# Tuning a minibinder against the gamma subunit of dissimilatory sulfite reductase

The target is bacterial sulfite reductase, dissimilatory-type subunit gamma: MPTLAVEGRSLELNEEGFLVVPETWDDAVAVALAKQEEQLEALTEEHWTVIRFIRQHFLDNQAAPMVRAVCKGTGVPLKRIYELFPSGPAKGACKLAGLPKPDGCV

The starting design is a 63-residue minibinder: GDSMRDIRLLKKFLRVYEIEQKRDLSLGDIDIMEDIVKEVEDPEIKEFLEELFEEVQDRVDND

In silico complex, binder last:
């Protein structure tokens, strides 16, 4: 069973690297996921803009936002999202935002 | 055989085409399109699919 070590906690991930219990997510979890699952050494302000938009949308709607909603809501174009998250907006940005696999990234 | 490989390639192309035609794209749609482009081995078909993927990205960004 894959796990993520964050500040002395051991959090469960599914086989694709998504956080199993979304409620355990915080900024430190996002940073740890970025390093372990996406080989991103650090999250910039631009990364956080995308991550926080997706996280808030999920909290409000229990679903991931559509592509256009992310791009318009953040001001970050899709091409730039791929530069920031090489695994893409779903397997990259949603994963780092702690969305559950079935709800956010199908 | 060869016919099974051809059918799988045709299905991948049709899937990319279907996504390209959608007005509203989910985050999953975009990831699926990119995954298919990466999977295709034929360099000429791969280049064509990359152009389609680029056009979708441009459309999303230019509205």

All structures and binding outcomes here come from computation, not from experiment.

The site is a largely hydrophobic patch formed by target Val67, Val70, Leu78, Tyr82, Pro89 and Ala90, bordered by positively charged Arg68, Lys72, Lys79 and Lys91. The binder meets it with helices 2 and 3, placing Leu27, Ile30 and Val60 on the patch and acidic side chains along the border.

Each round mutates the parent sequence, meaning the best design so far. Residues named below with numbers up to 63 belong to the binder, and those with higher numbers to the target.

## Round 1: Q57E

If the binder carries Q57E, it is predicted to bind about as strongly. Gln57, in helix 3, rests against target Leu78 and Lys79, whereas glutamate keeps only Leu78. Binder Glu54 and Asp58 also lose their salt bridges to Lys79, so the added charge seems to buy nothing. The parent sequence stands.

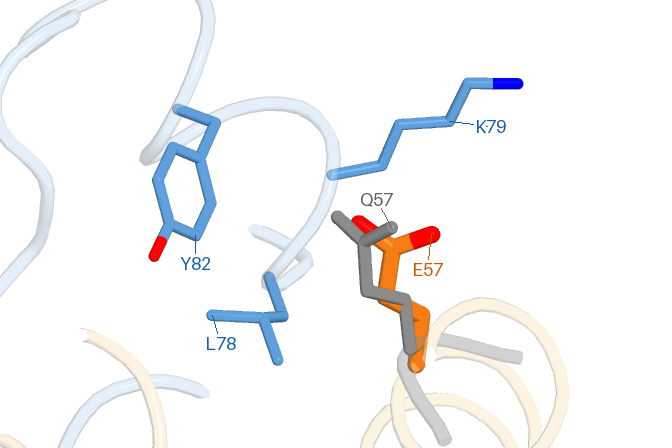
Q57E beside target Leu78, Lys79 and Tyr82, with the old side chain gray, the new one orange and target residues blue. Only one of the repeated predictions is pictured each time, with dashes for its possible hydrogen bonds; the text follows the consensus of the predictions, so the two can differ.

## Round 2: E34H

With E34H in place, predicted binding rises. Glu34, in helix 2, both touches and hydrogen-bonds to target Tyr82. Histidine keeps the packing, while the tyrosine bonds to the backbone of binder Ile30 instead, and Val60 gains contact with target Cys71. A ring may suit this aromatic neighbor better than a carboxylate does. E34H is carried forward.

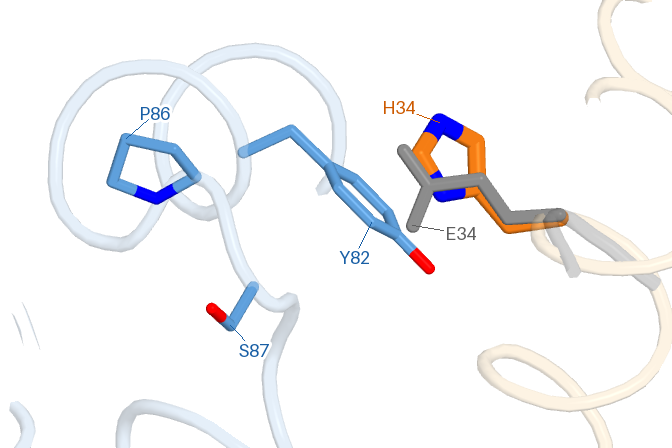
E34H with target Tyr82, Pro86 and Ser87.

## Round 3: D61I

The model suggests that D61I lowers affinity. Asp61, in helix 3, lies against target Pro77 and Leu78 and hydrogen-bonds to the Leu78 backbone. Isoleucine touches only Pro77, and its side chain cannot accept a hydrogen bond, which probably explains the loss. Asp61 stays.

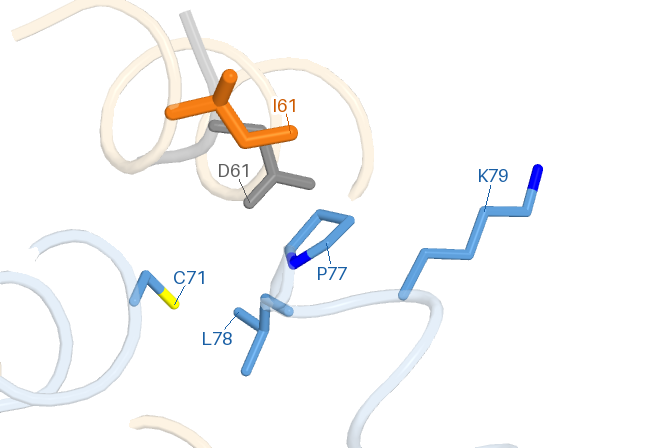
D61I with target Cys71, Pro77, Leu78 and Lys79.

## Round 4: E20F+F53W

Introduce E20F+F53W and the result is a predicted improvement in binding. In helix 3, tryptophan takes over the contact of Phe53 with target Tyr82, offering a broader ring. Position 20, in helix 1, has no stable contact before or after. Binder Glu54 regains its salt bridge to Lys79. Neither mutation is tested alone, so the credit belongs to the pair, and both enter the parent sequence.

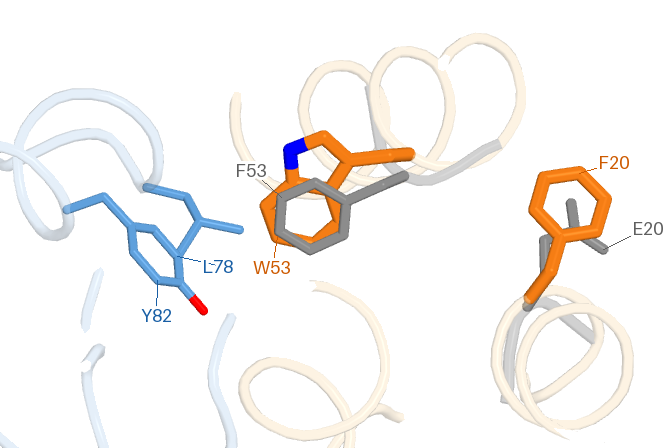
E20F+F53W with target Leu78 and Tyr82.

## Round 5: D35Y+W53Y

Relative to the parent sequence, D35Y+W53Y makes a poorer predicted binder. Tyr35, in helix 2, gives up the aspartate's salt bridge to target Lys91 and finds no new partner, while Tyr53 only grazes Tyr82. Binder Asp31 also loses its bridge to Lys91. Either reduced charge pairing or reduced aromatic packing could be responsible, and both mutations are dropped.

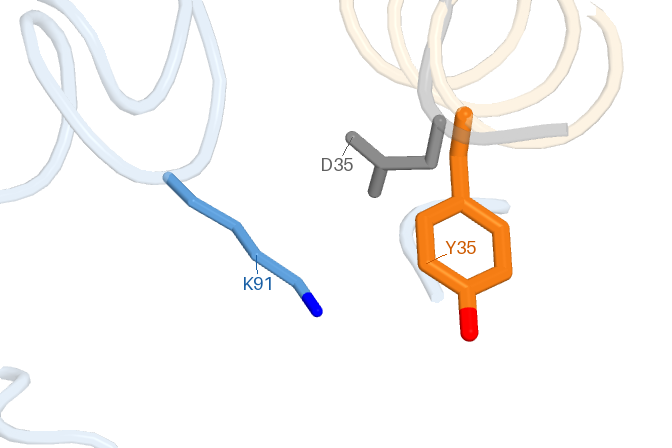
D35Y with target Lys91.

## Round 6: E54W

If E54W is made, the binder is expected to hold the target about as tightly. Glu54, in helix 3, pairs with target Lys79, but tryptophan makes no lasting contact. The bridge from binder Asp58 disappears too, suggesting that these charge pairs contribute little. Glu54 is retained.

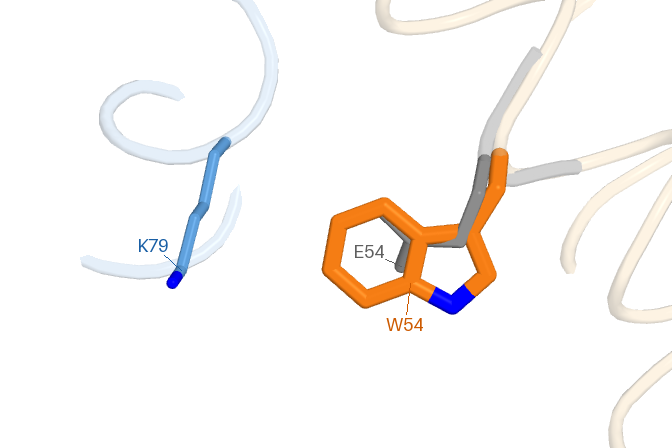
E54W with target Lys79.

## Round 7: D31L

With D31L in place, computed binding stays level. Asp31, in helix 2, hydrogen-bonds to the backbone of target Ala90 and Lys91 and pairs with the lysine's charge. Leucine simply leans on both residues. That packing, with new polar contacts from binder Asp61 and Asp63, may offset the lost bonds. The parent sequence is unchanged.

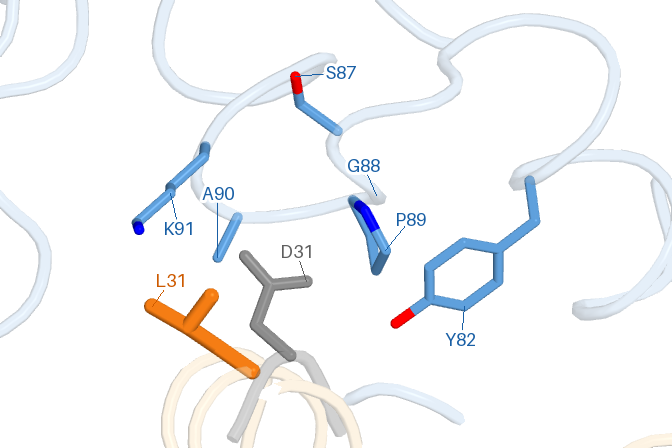
D31L with target Tyr82 and Ser87 through Lys91.

## Round 8: I30R

The model suggests that I30R leaves affinity far lower than before. Ile30, in helix 2, nestles among target Val67, Leu78, Tyr82 and Pro89. Arginine loses Val67 and the backbone hydrogen bond to Tyr82. It also brings a charge into nonpolar surroundings, where shedding water is likely to be costly. Ile30 stays.

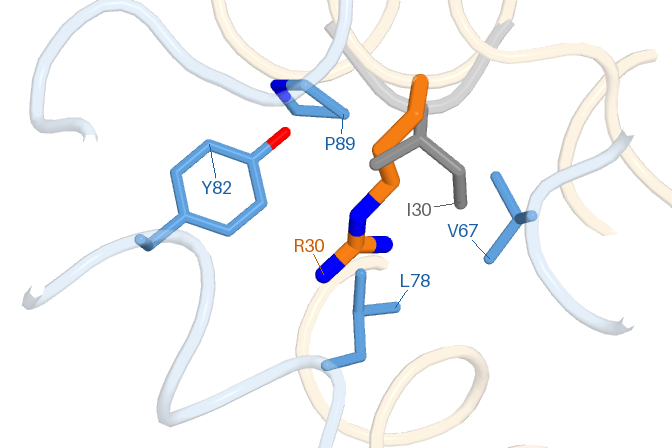
I30R with target Val67, Leu78, Tyr82 and Pro89.

## Round 9: Q57E+V60Q

Introduce Q57E+V60Q and modelled binding shows no real shift. In helix 3, Gln60 keeps the valine's contact with target Val67 but trades Cys71 and Leu78 for a hydrogen bond to the Arg68 backbone. Glu57 adds a bond to the Lys79 backbone, while two salt bridges to that lysine vanish. Gains and losses appear to cancel, and neither mutation is kept.

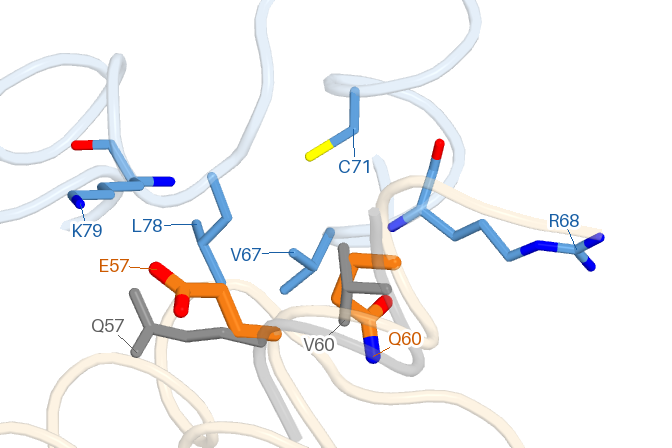
Q57E+V60Q with target Val67, Arg68, Cys71, Leu78 and Lys79.

## Round 10: L27K

Compared with the parent sequence, L27K gives a far poorer predicted binder. Leu27, in helix 2, fits against target Pro65, Val67, Val70, Pro89 and Ala90. The lysine variant cannot be placed reliably on the target, so its contacts are unknown, but this nonpolar pocket plausibly resists a charge. Leu27 remains.

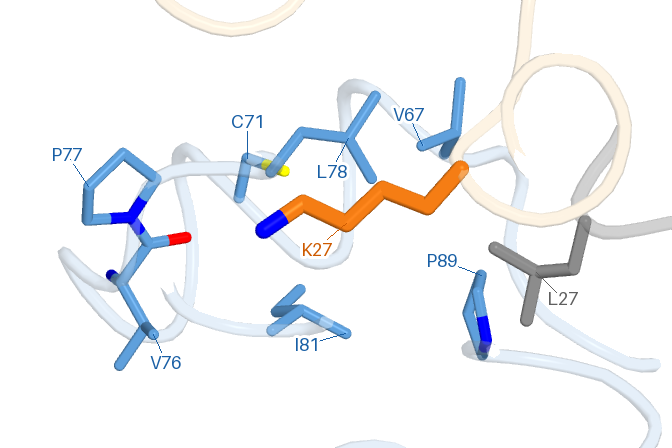
L27K laid onto the earlier design's pose, with target residues including Val67, Leu78 and Pro89.

## Round 11: L25F+L27N

If the binder takes on L25F+L27N, it is predicted to bind about as well. Asn27 keeps much of the leucine's packing, loses target Val70, adds Cys94 and hydrogen-bonds to the Pro65 backbone. In the preceding loop, Phe25 preserves the backbone bond to Val67. The pocket seems to tolerate a neutral polar group that finds a partner, at least in this pairing. Neither mutation is adopted.

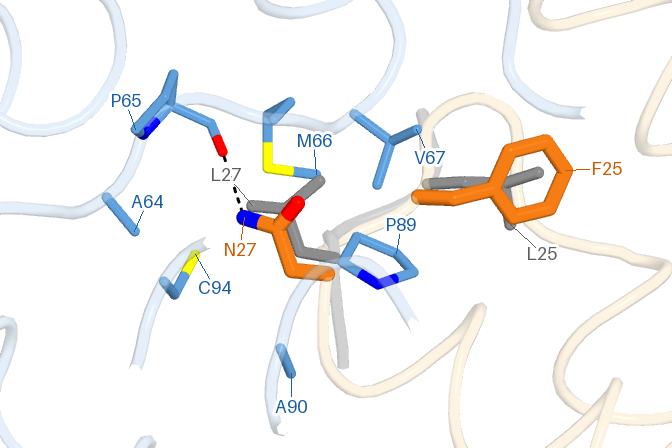
L25F+L27N with target residues including Pro65, Val67, Pro89 and Cys94.

## Round 12: D63E

With D63E in place, predicted binding holds steady. The binder's last residue makes a backbone hydrogen bond with target Lys72 in both versions, as is reasonable for a change that preserves charge and adds one methylene group. Asp63 stays.

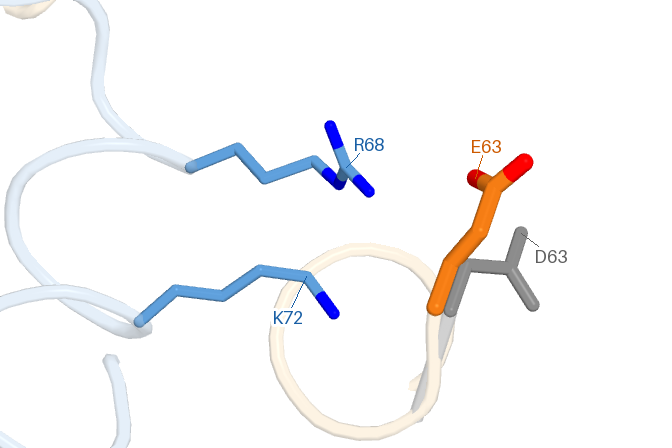
D63E with target Arg68 and Lys72.

## Round 13: D31F+D61Y

The model suggests that D31F+D61Y reduces affinity. Both aspartates hydrogen-bond to the target backbone, and both replacements merely pack: Phe31 against Lys91 and Cys105, Tyr61 against Gly75, Val76 and Pro77. Binder Leu27 also loses Pro65 and Val70. Rounds 3 and 7 make position 61 the likelier cause, though this pair cannot settle it. Both mutations are discarded.

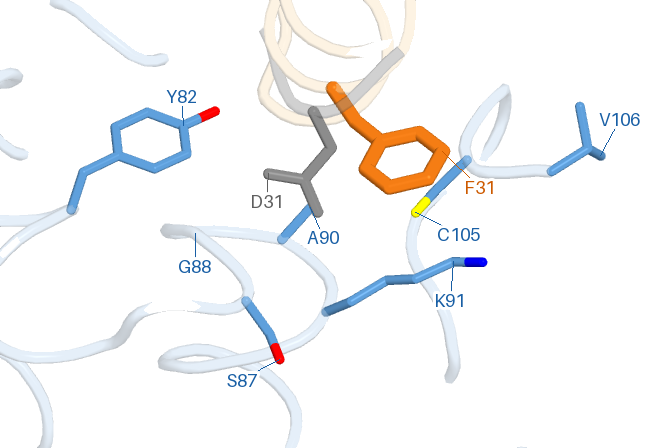
D31F with target residues including Tyr82, Ala90, Lys91 and Cys105.

## Round 14: D29Q

Introduce D29Q and computed binding improves. Asp29, in helix 2, has no regular partner, whereas glutamine touches target Gly104 and hydrogen-bonds to the Cys105 backbone. Helix 1 joins in, with Val16 and Ile19 meeting target Val106 and Phe20 meeting Arg68. The longer, neutral side chain may help settle the target's C-terminal tail against the binder. D29Q enters the parent sequence.

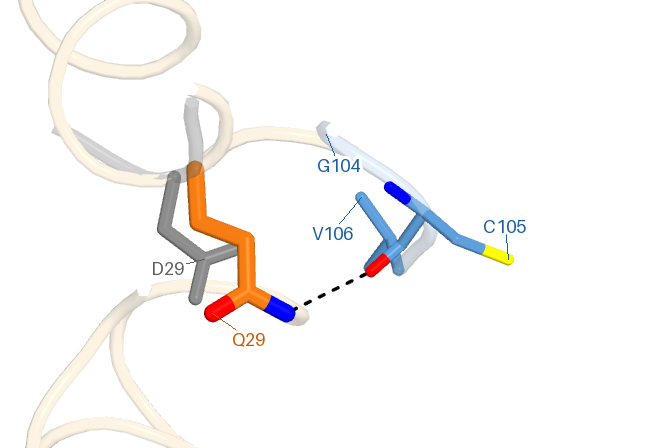
D29Q with target Gly104, Cys105 and Val106.

## Round 15: L25Y

Relative to the new parent sequence, L25Y makes a much poorer predicted binder. This loop residue keeps its backbone bond to target Val67. Elsewhere, binder Val60 loses Cys71 and Arg59 gains a backbone bond with Arg68. These small changes do not explain so large a drop. Leu25 is retained.

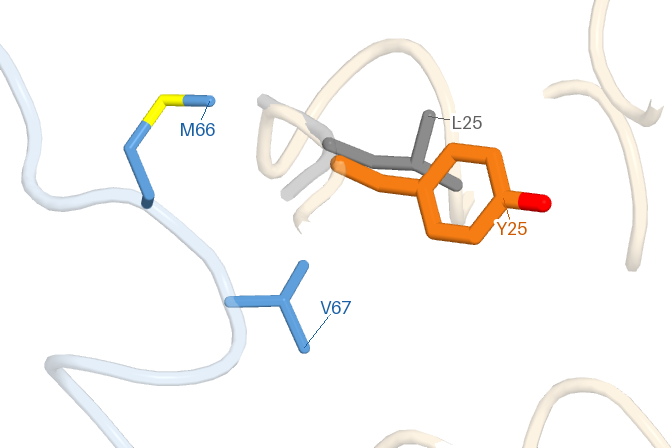
L25Y with target Met66 and Val67.

## Round 16: E54K

If E54K is introduced, binding is expected to be about as strong. The salt bridge to target Lys79 goes, and the new lysine finds no stable partner. As in round 6, this bridge looks dispensable, perhaps because water competes for both charges. The parent sequence stands.

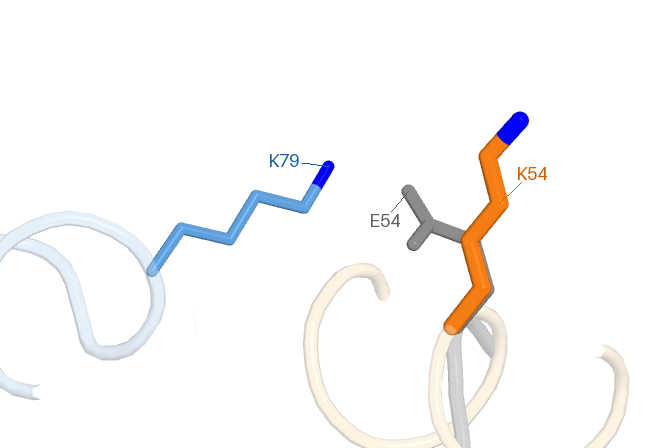
E54K with target Lys79.

## Round 17: S26V+D31I

With S26V+D31I in place, predicted binding falls sharply. In the parent sequence, loop residue Ser26 hydrogen-bonds to the backbone of target Asp103, and Asp31 bonds to Tyr82 and the backbone of Ala90 and Lys91. Neither new side chain can make such bonds, but the variant yields no trustworthy complex, and the two effects cannot be separated. Both mutations are dropped.

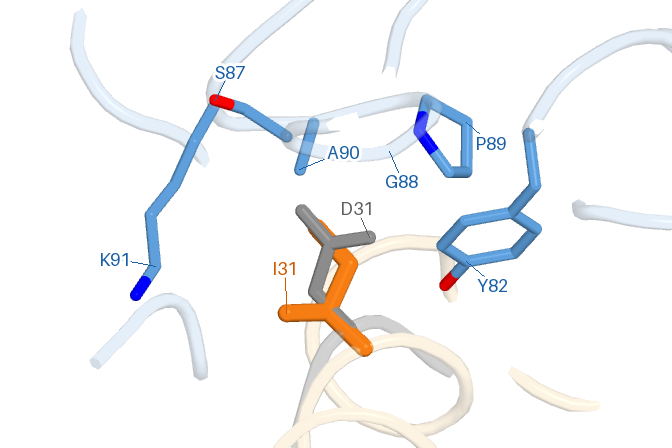
D31I with target Tyr82 and Ser87 through Lys91.

## Round 18: L25F

The model suggests that L25F leaves affinity lower than before. Phenylalanine keeps the backbone bond to target Val67 and adds packing there, while binder Val60 again loses Cys71. A ring may disturb the nearby fit, although its tolerance in round 11, alongside L27N and before D29Q, implies that context matters. Leu25 stays.

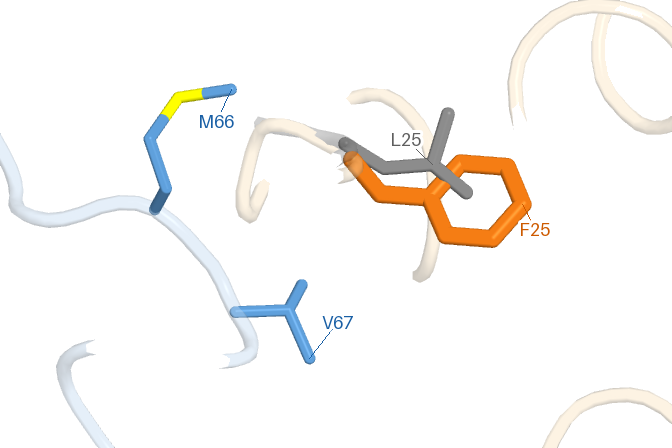
L25F with target Met66 and Val67.

## What the target wants from a binder

The best design, predicted to bind far better than the start, carries E20F+D29Q+E34H+F53W: GDSMRDIRLLKKFLRVYEIFQKRDLSLGQIDIMHDIVKEVEDPEIKEFLEELWEEVQDRVDND

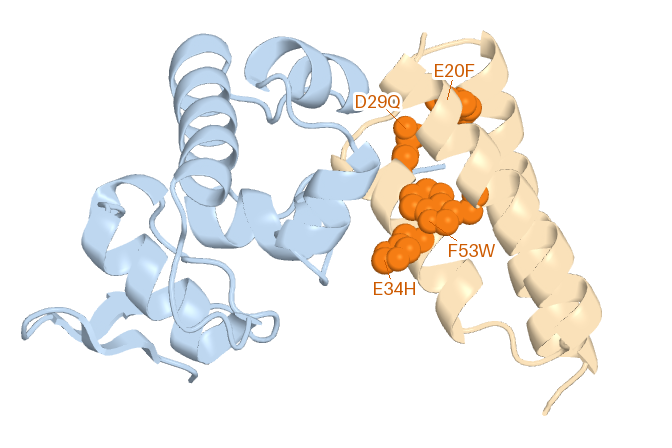
The final complex, with the target pale blue, the binder pale orange and side chains that differ from the start as orange spheres.

The predictions favor an uncharged center, with binder Leu27 and Ile30 on the patch around target Val67 and Pro89. Positive charge at either position is heavily penalized. Beside target Tyr82 they favor the rings of His34 and Trp53, the latter introduced together with Phe20.

Around this center, they favor polar side chains that bond to the target backbone: Asp61 at Leu78 and Lys79, and Gln29 at the C-terminal tail. Ser26, Asp31 and Asp35 are prudent to keep, although the evidence comes from paired mutations and leucine is tolerated at position 31.

Salt bridges to target Lys79 appear to matter little for predicted affinity. The changes to avoid are charge in the hydrophobic center, loss of the backbone-binding aspartate at position 61, and an aromatic replacement for Leu25 on its own.